# Side chains for a nanobody against an archaeal nucleotidyl transferase

An exposed hydrophobic patch with charged neighbours sets a binder two tasks: cover the nonpolar surface closely, and leave each nearby charge with either water or a partner. This site on an archaeal nucleotidyl transferase poses that problem, with prolines, valines and aromatic rings lying among acidic and basic side chains on helices and loops.

Target sequence: MKAIILAGGRGKRLKPVTDYVPKPLVPIKNIPIIEWQIRYLKKFGIKEVIICTGYKTEMIENHLNMKDIGIKIKFSIEKTPLGTGGAIKKAGKMINEKSFFVLNGDTITNIDLKKLQKKKNAIAAIELRTKYGILETDDDKILNFREKKEISDTWMNAGIYHLEKTVLKELPDKGDIEKTVFPKYAKKGTLNTVKFKNTKWYSVDSFKDMEECALEIEKIIK

Starting nanobody: QLQLQESGPGLVKPSETLSLTCTVSGGSSSSRFPFVGWIRQPPGKGLEWIGHILSTDFIIYNPSLENRVTISVDTSKNQFSLKLSSVTAADTAVYYCARIDKSEGGFAHRGQGTLVTVSS

Folding the sequences together gives this model.
């Protein structure tokens, strides 16, 4: 089983650091984000990872080639932004297996890939999160004030996919899978999901996200 | 409100070590040091990032300076410091301690700055 990591983003909310260091190499607890993601994939028996890169690709290659991480690493280098669909299509040329995983480059999680693998063309779903407090109301009165970031029974895309190899033929050379294949498959009833509750999940886009993730990241990966 | 104040010598001789201290006040004790660090502005140029504390045990540096720069923390004095070794005239700049905006990035808070001139 192989996995693709979509690591081509610029990390604008991590400036000034990302003006000098690409986002995948920004550390949490002294370990680069990309290395945490690779440790997660190794835990689920992934033997080979294809990393889609664009911004400061050479730094990422040099860093990972200097380490024995104990997993085979290949790079899919994008000279121009291809979008998520184009990136997966290009990286998918290195995949001979019937199916594969895709992981967004900013995602840190303990979502169980064995459960996700049970569904063809599936998106991992988690309960929707908000950065704002949740109010329970009766007319103009607040009955409960909670800093709870999860909204029950409303499901969001967790940025992790289990895709059949046949999806690669339908992906655009340039464009996002979220705007092309995923809506198309949803209309046909051929896009599945696996729902995850009580899981740890972070999208690391800001230093605040890094700070929050750092509090739990060793529990997430151990 | 987090407040940052630079201190240190304004004149440093070539080949010596530039040494500055930033005193941090305000804010909660748990939020004082993550995402603070140093930037500088050479005359007639833009801001250059030197390095920042990202967590209590991790500091990241501008790769172009990392061989010459050390940032240290003294929590007992609510201070962090900059040492830049082997200075040349090119290191003449206004030096600021600054905090990164946790949500948007960039330099949200900075001190008043202190001019350090490298001259014989």
């Amino acid at each position: 089983m192989k996995a693709i990591i979509l690591a081509g983003g610029r990390g604008k909310r991590l400036k000034p650091v990302t003006d000098y260091v690409p986002k995948p190499l920004v550390p949490i607890k002294n370990i680069p984000i990309i290395e945490w993601q690779i440790r997660y994939l190794k835990k689920f028996g992934i033997k080979e990872v294809i990393i889609c890169t664009g911004y400061k690709t050479e730094m990422i290659e040099n860093h990972l080639n200097m380490k024995d991480i104990g997993i085979k690493i290949k790079f899919s280098i994008e000279k121009t932004p291809l979008g998520t669909g184009g990136a997966i299509k290009k990286a998918g040329k290195m995949i001979n297996e019937k199916s594969f995983f895709v992981l967004n480059g900013d995602t840190i999680t303990n979502i169980d890939l064995k459960k996700l693998q049970k569904k063809k063309n599936a998106i991992a779903a988690i309960e929707l999160r908000t950065k704002y407090g949740i109010l329970e109301t009766d007319d103009d009165k607040i009955l409960n004030f909670r800093e709870k970031k999860e909204i029950s029974d409303t499901w969001m895309n967790a940025g992790i996919y289990h895709l059949e190899k046949t999806v690669l033929k339908e992906l655009p050379d340039k464009g996002d899978i979220e705007k092309t294949v995923f809506p198309k498959y949803a209309k046909k009833g051929t896009l599945n999901t696996v729902k995850f509750k009580n899981t740890k999940w972070y999208s690391v886009d800001s230093f605040k996200d890094m700070e929050e993730c750092a509090l739990e990241i060793e529990k997430i990966i151990k | 409100q987090l407040q940052l104040q630079e201190s240190g010598p304004g004149l440093v001789k070539p080949s010596e070590t530039l040494s500055l201290t930033c005193t941090v006040s305000g804010g909660s004790s748990s939020s004082r040091f993550p995402f603070v660090g140093w930037i500088r502005q050479p005359p007639g140029k833009g801001l250059e990032w030197i390095g920042h504390i990202l967590s209590t045990d991790f500091i990241i540096y501008n790769p172009s300076l990392e061989n010459r720069v050390t940032i240290s923390v003294d929590t007992s004095k609510n201070q962090f410091s900059l040492k830049l070794s082997s200075v040349t005239a090119a290191d003449t700049a206004v030096y600021y301690c600054a905090r990164i905006d946790k949500s948007e990035g960039g330099f949200a808070h900075r001190g008043q700055g202190t001019l350090v001139t490298v001259s014989s």

Residues are numbered sequentially along each chain, not by an antibody scheme. All structures and binding changes here are computed predictions, not experimental observations. Each variant is built on and compared with the baseline, the best design up to that point.

1. The first variant changes P to R at position 34 in CDR1 and K to L at position 102 in CDR3. P34 only grazes the target's E211, while K102 forms a salt bridge with it, rests against target K208 and makes backbone hydrogen bonds to target F207 and K208. Predicted binding is improved, and both substitutions enter the baseline. R34 now supplies the salt bridge, and L102 lies against F207. The pose also shifts: among other changes, the binder's L47, W49 and F58 gain contacts with target Y20, V21 and M210, respectively. Keeping the glutamate paired while adding nonpolar cover may explain the gain, but neither substitution can be credited alone.

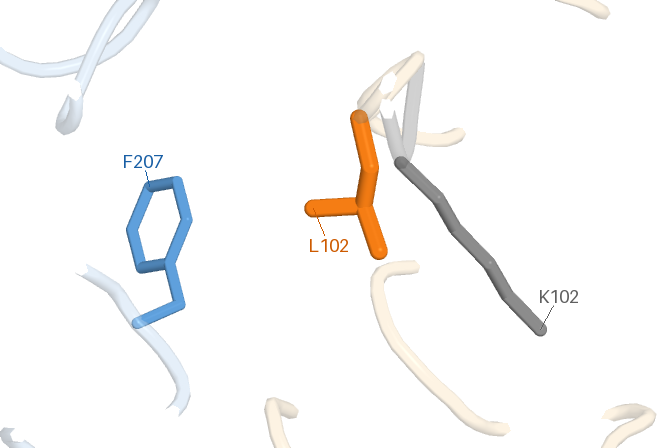
K to L at position 102 beside target F207, with the old binder laid onto the new pose, the old side chain gray, the new one orange and the target blue. Here and below, any dashes link polar atoms that lie close in one sampled model; some don't hold up in repeat predictions, and the text doesn't count them.

2. Two CDR2 substitutions come together, L to I at position 54 and I to M at position 60. In the baseline, L54 contacts the target's F207, and I60 sits against its P27 and M210. The pair reduces predicted binding and is dropped. No reliable pose emerges, and this comparison cannot separate the two effects.

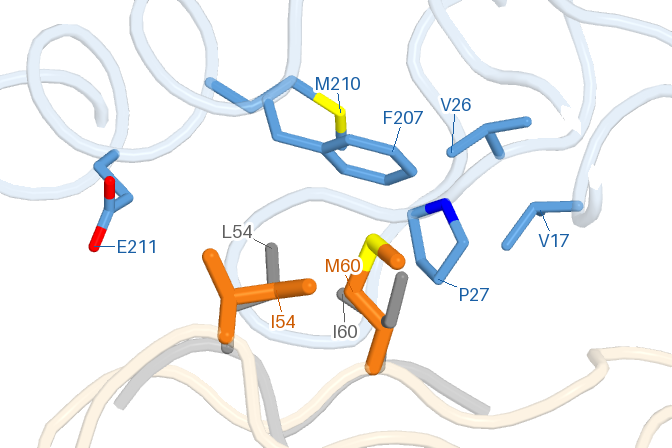
L to I at position 54 and I to M at position 60, near target P27, F207 and M210.

3. I to L at position 60, made alone, swaps the side chain touching target P27 and M210 for its isomer. Predicted binding is greatly reduced, and the nanobody's placement becomes uncertain. Leucine matches isoleucine in size but branches one carbon farther from the backbone, so shape probably matters here.

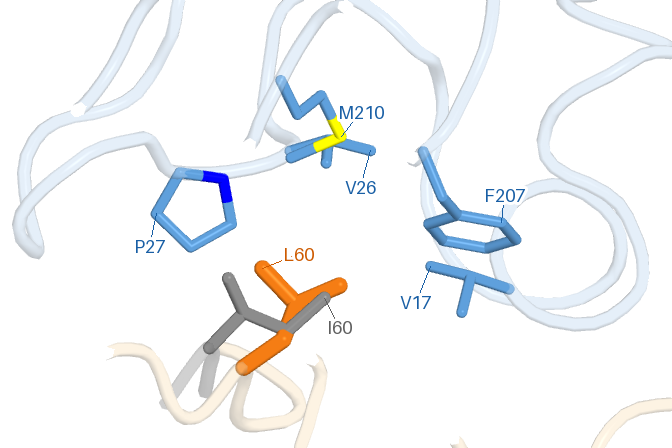
I to L at position 60, with target V17, V26, P27, F207 and M210.

4. In CDR3, I to W at position 100 replaces a residue that meets the target's P16 and F207. The result is a large reduction in predicted binding. There is no dependable pose to inspect, but the indole ring may be too bulky for the space isoleucine fills.

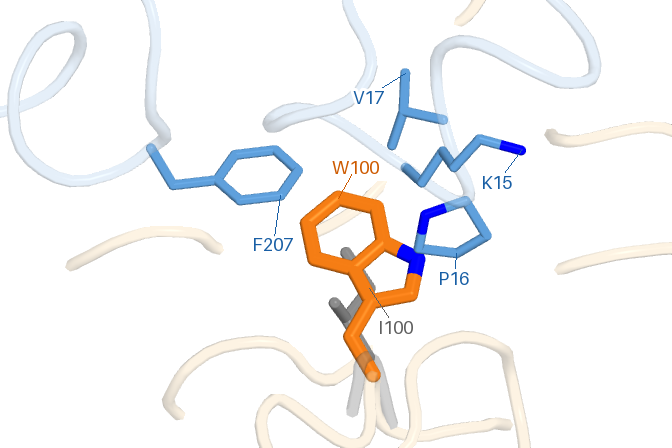
I to W at position 100, laid onto the earlier pose beside target K15, P16, V17 and F207.

5. This variant combines G to F at position 105 with G to M at position 106. Both CDR3 glycines brush the target's P16, and G105 also skims its K15 and D19. Predicted binding is sharply reduced, with no well-defined complex. The added bulk could crowd the interface, or the loop could need a backbone shape that glycine allows; either substitution might be responsible.

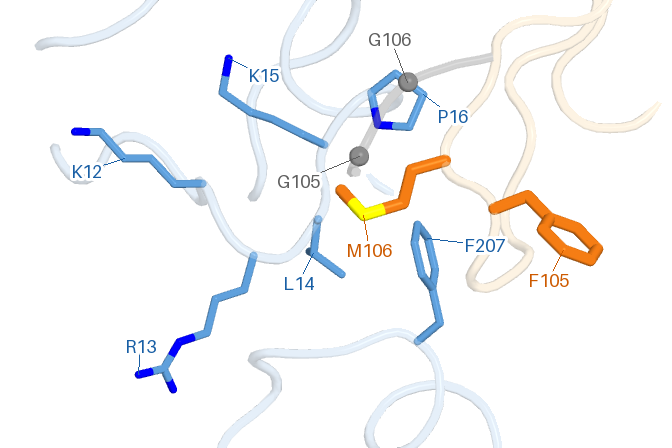
G to F at position 105 and G to M at position 106, alongside target K12 through P16 and F207.

6. I to N at position 60 puts a polar amide where isoleucine meets target P27 and M210. This greatly reduces predicted binding and leaves the pose unresolved. A likely reason is that asparagine gives up water without finding good hydrogen-bond partners on those nonpolar side chains.

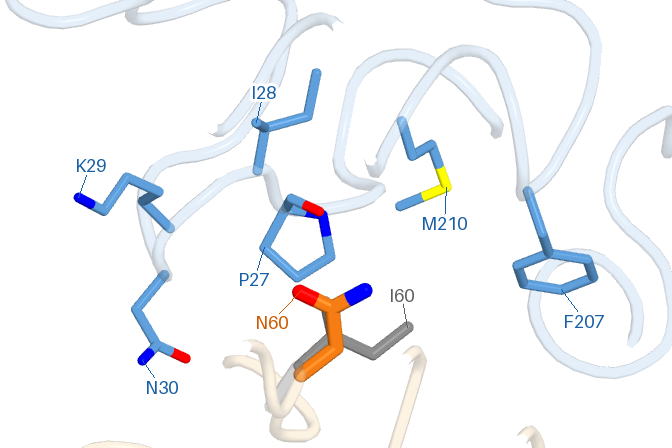
I to N at position 60, near target P27 through N30, F207 and M210.

7. G to R at position 106 adds a long, positively charged side chain where glycine has only glancing contact with target P16. Predicted binding is greatly improved, and R106 joins the baseline. Yet arginine touches P16 just as lightly, and the binder's P63 loses its contact with target V21. The contacts do not explain this gain.

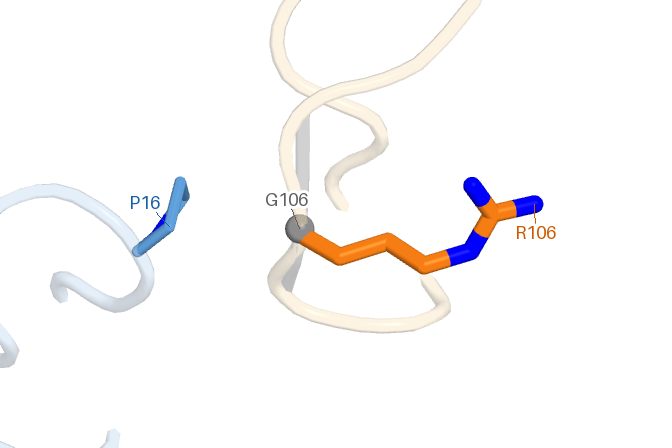
G to R at position 106, next to target P16.

8. With I to K at position 60, a flexible, charged side chain replaces the one resting on target P27 and M210. Predicted binding is reduced by a wide margin, and the complex cannot be modelled with confidence. Burying a charge against nonpolar groups is probably costly, as is losing isoleucine's shape.

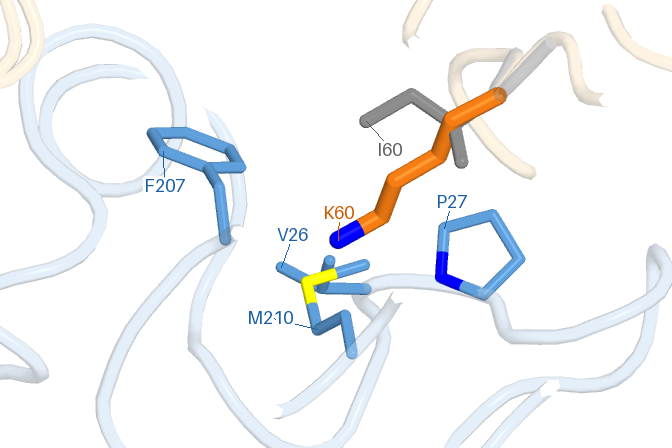
I to K at position 60, laid onto the earlier pose with target V26, P27, F207 and M210.

9. L to I at position 54 now comes on its own, altering a CDR2 contact with the target's F207. It improves predicted binding and is carried forward. I54 still meets F207, and its neighbour S55 gains a hydrogen bond to target E211, so the different branching may settle the loop in a more useful position. This also points to M60 as the likelier liability in variant 2, although the baseline has since changed.

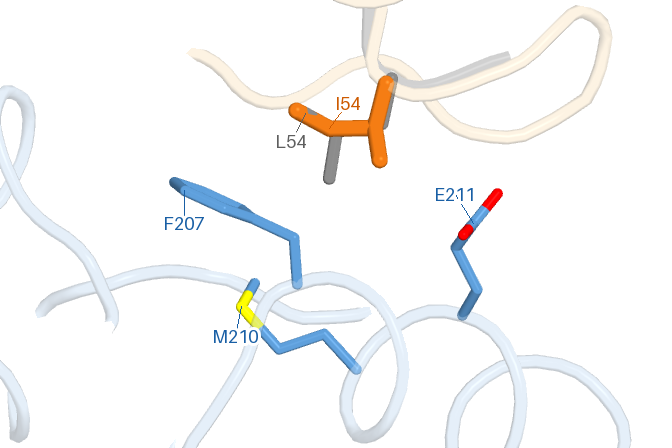
L to I at position 54, with target F207, M210 and E211.

10. S to E at position 103 places a negative charge on a CDR3 residue with no lasting target contact. Predicted binding is essentially unchanged, so the baseline keeps serine. Glutamate finds no steady partner either, and presumably stays in solvent.

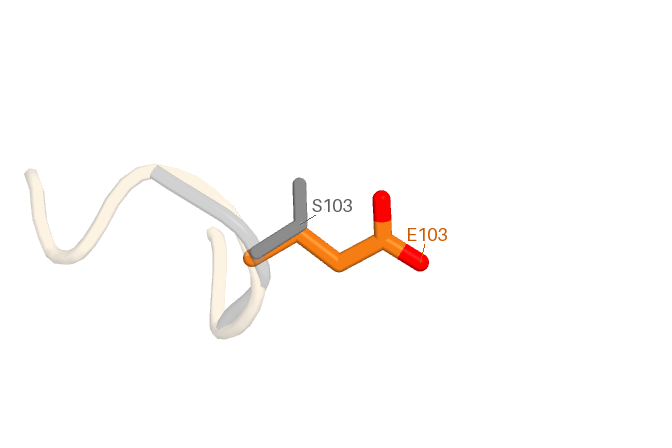
S to E at position 103, with no target residue close enough to draw.

11. F to V at position 107 shrinks a CDR3 side chain that lies against the target's P16 and Y20. A steep reduction in predicted binding follows, and no trustworthy pose remains. Aromatic rings pair well with proline and tyrosine, and valine probably lacks the reach to cover both.

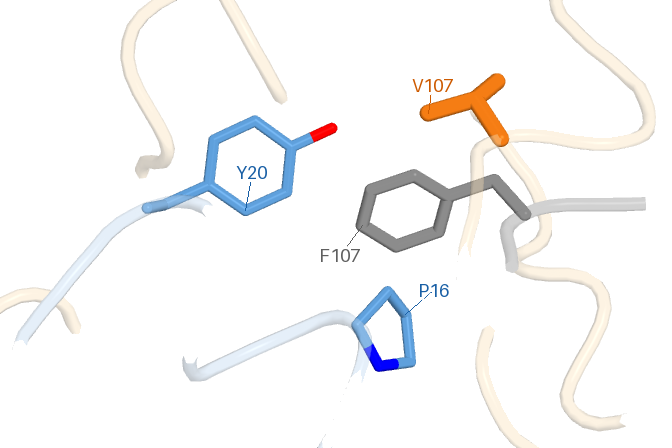
F to V at position 107, beside target P16 and Y20.

12. Here I to L at position 54 accompanies R to A at position 106. I54 sits on the target's F207, while R106 just reaches its P16. Together they strongly reduce predicted binding. L54 contacts F207 and E211, A106 still grazes P16, and the binder's P63 regains target V21, so the contacts offer little explanation. The loss agrees with the earlier single substitutions favoring I54 and R106, but cannot be divided between the two positions.

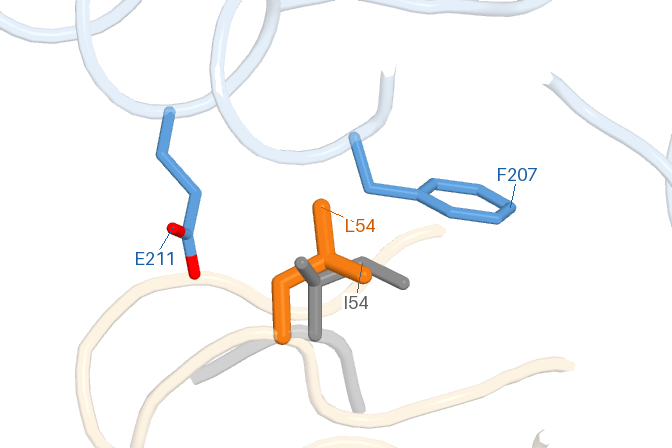
I to L at position 54, with target F207 and E211.

13. F to W at position 58 enlarges a CDR2 ring nestled among the target's I28, M210, E211 and A214. Predicted binding is much reduced. Tryptophan keeps I28 and A214 but loses M210 and E211, suggesting that the larger ring cannot lie as closely along that helix.

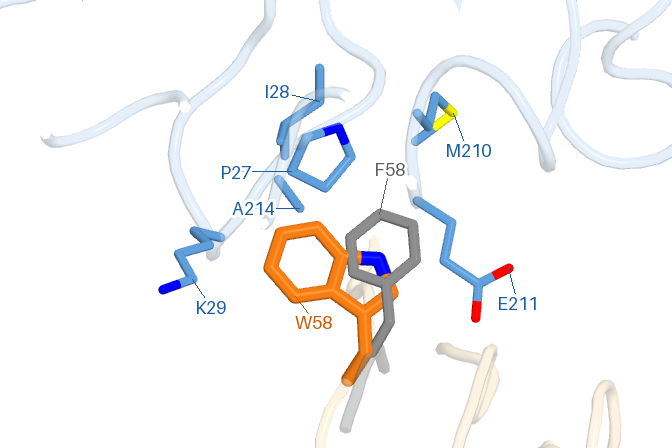
F to W at position 58, among target I28, M210, E211 and A214.

14. S to F at position 55 replaces the CDR2 serine that hydrogen-bonds to target E211. The substitution heavily reduces predicted binding. Phenylalanine presses against E211 without that bond, probably a poor exchange because it shields the carboxylate from water while offering no polar partner.

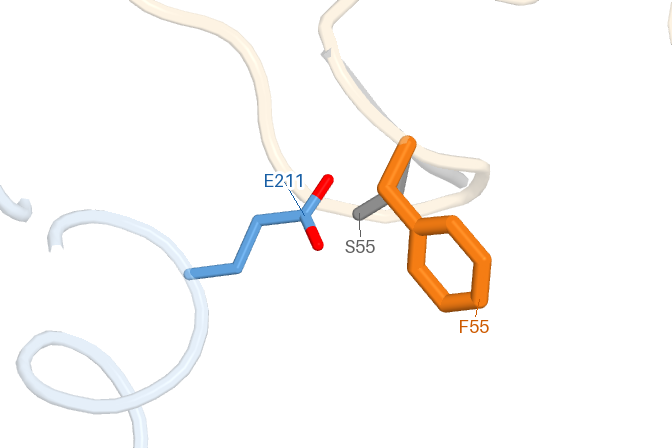
S to F at position 55, next to target E211.

The best design overall is variant 9, which carries R34, I54, L102 and R106. Its predicted binding is greatly improved over the start, and its interface is modelled with confidence.

Final nanobody: QLQLQESGPGLVKPSETLSLTCTVSGGSSSSRFRFVGWIRQPPGKGLEWIGHIISTDFIIYNPSLENRVTISVDTSKNQFSLKLSSVTAADTAVYYCARIDLSEGRFAHRGQGTLVTVSS

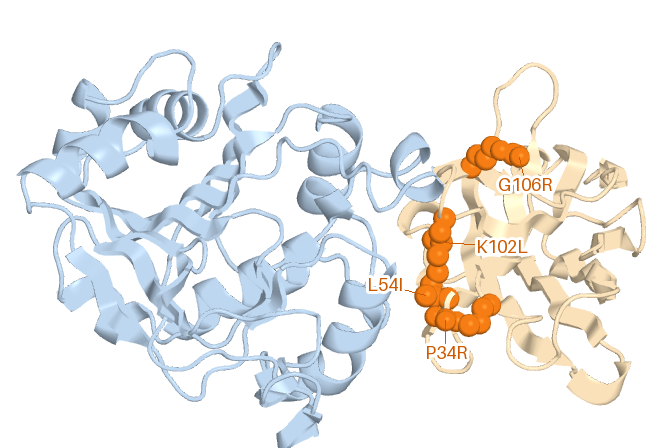
The final complex, with the target pale blue, the binder pale orange and side chains that differ from the start as orange spheres.

For this target, the predictions favor closely fitted nonpolar side chains, with polar partners for E211. The binder's F35, I54 and L102 cover target F207, while I100 and F107 cover target P16. Framework L47 and W49 join F107 on target Y20. In CDR2, I60 meets target P27, and F58 spans target I28 and the helix bearing M210. The binder's R34 and S55 give E211 a salt bridge and a hydrogen bond. Arginine is also favored at binder position 106, for reasons the contacts leave open, while position 103 tolerates serine or glutamate.

Hydrophobicity alone appears insufficient: isoleucine is preferred over leucine at both 54 and 60. The predictions argue against polar or charged residues at 60, tryptophan at 58 or 100, trimming the ring at 107 to valine, and trading the hydrogen bond at 55 for nonpolar bulk.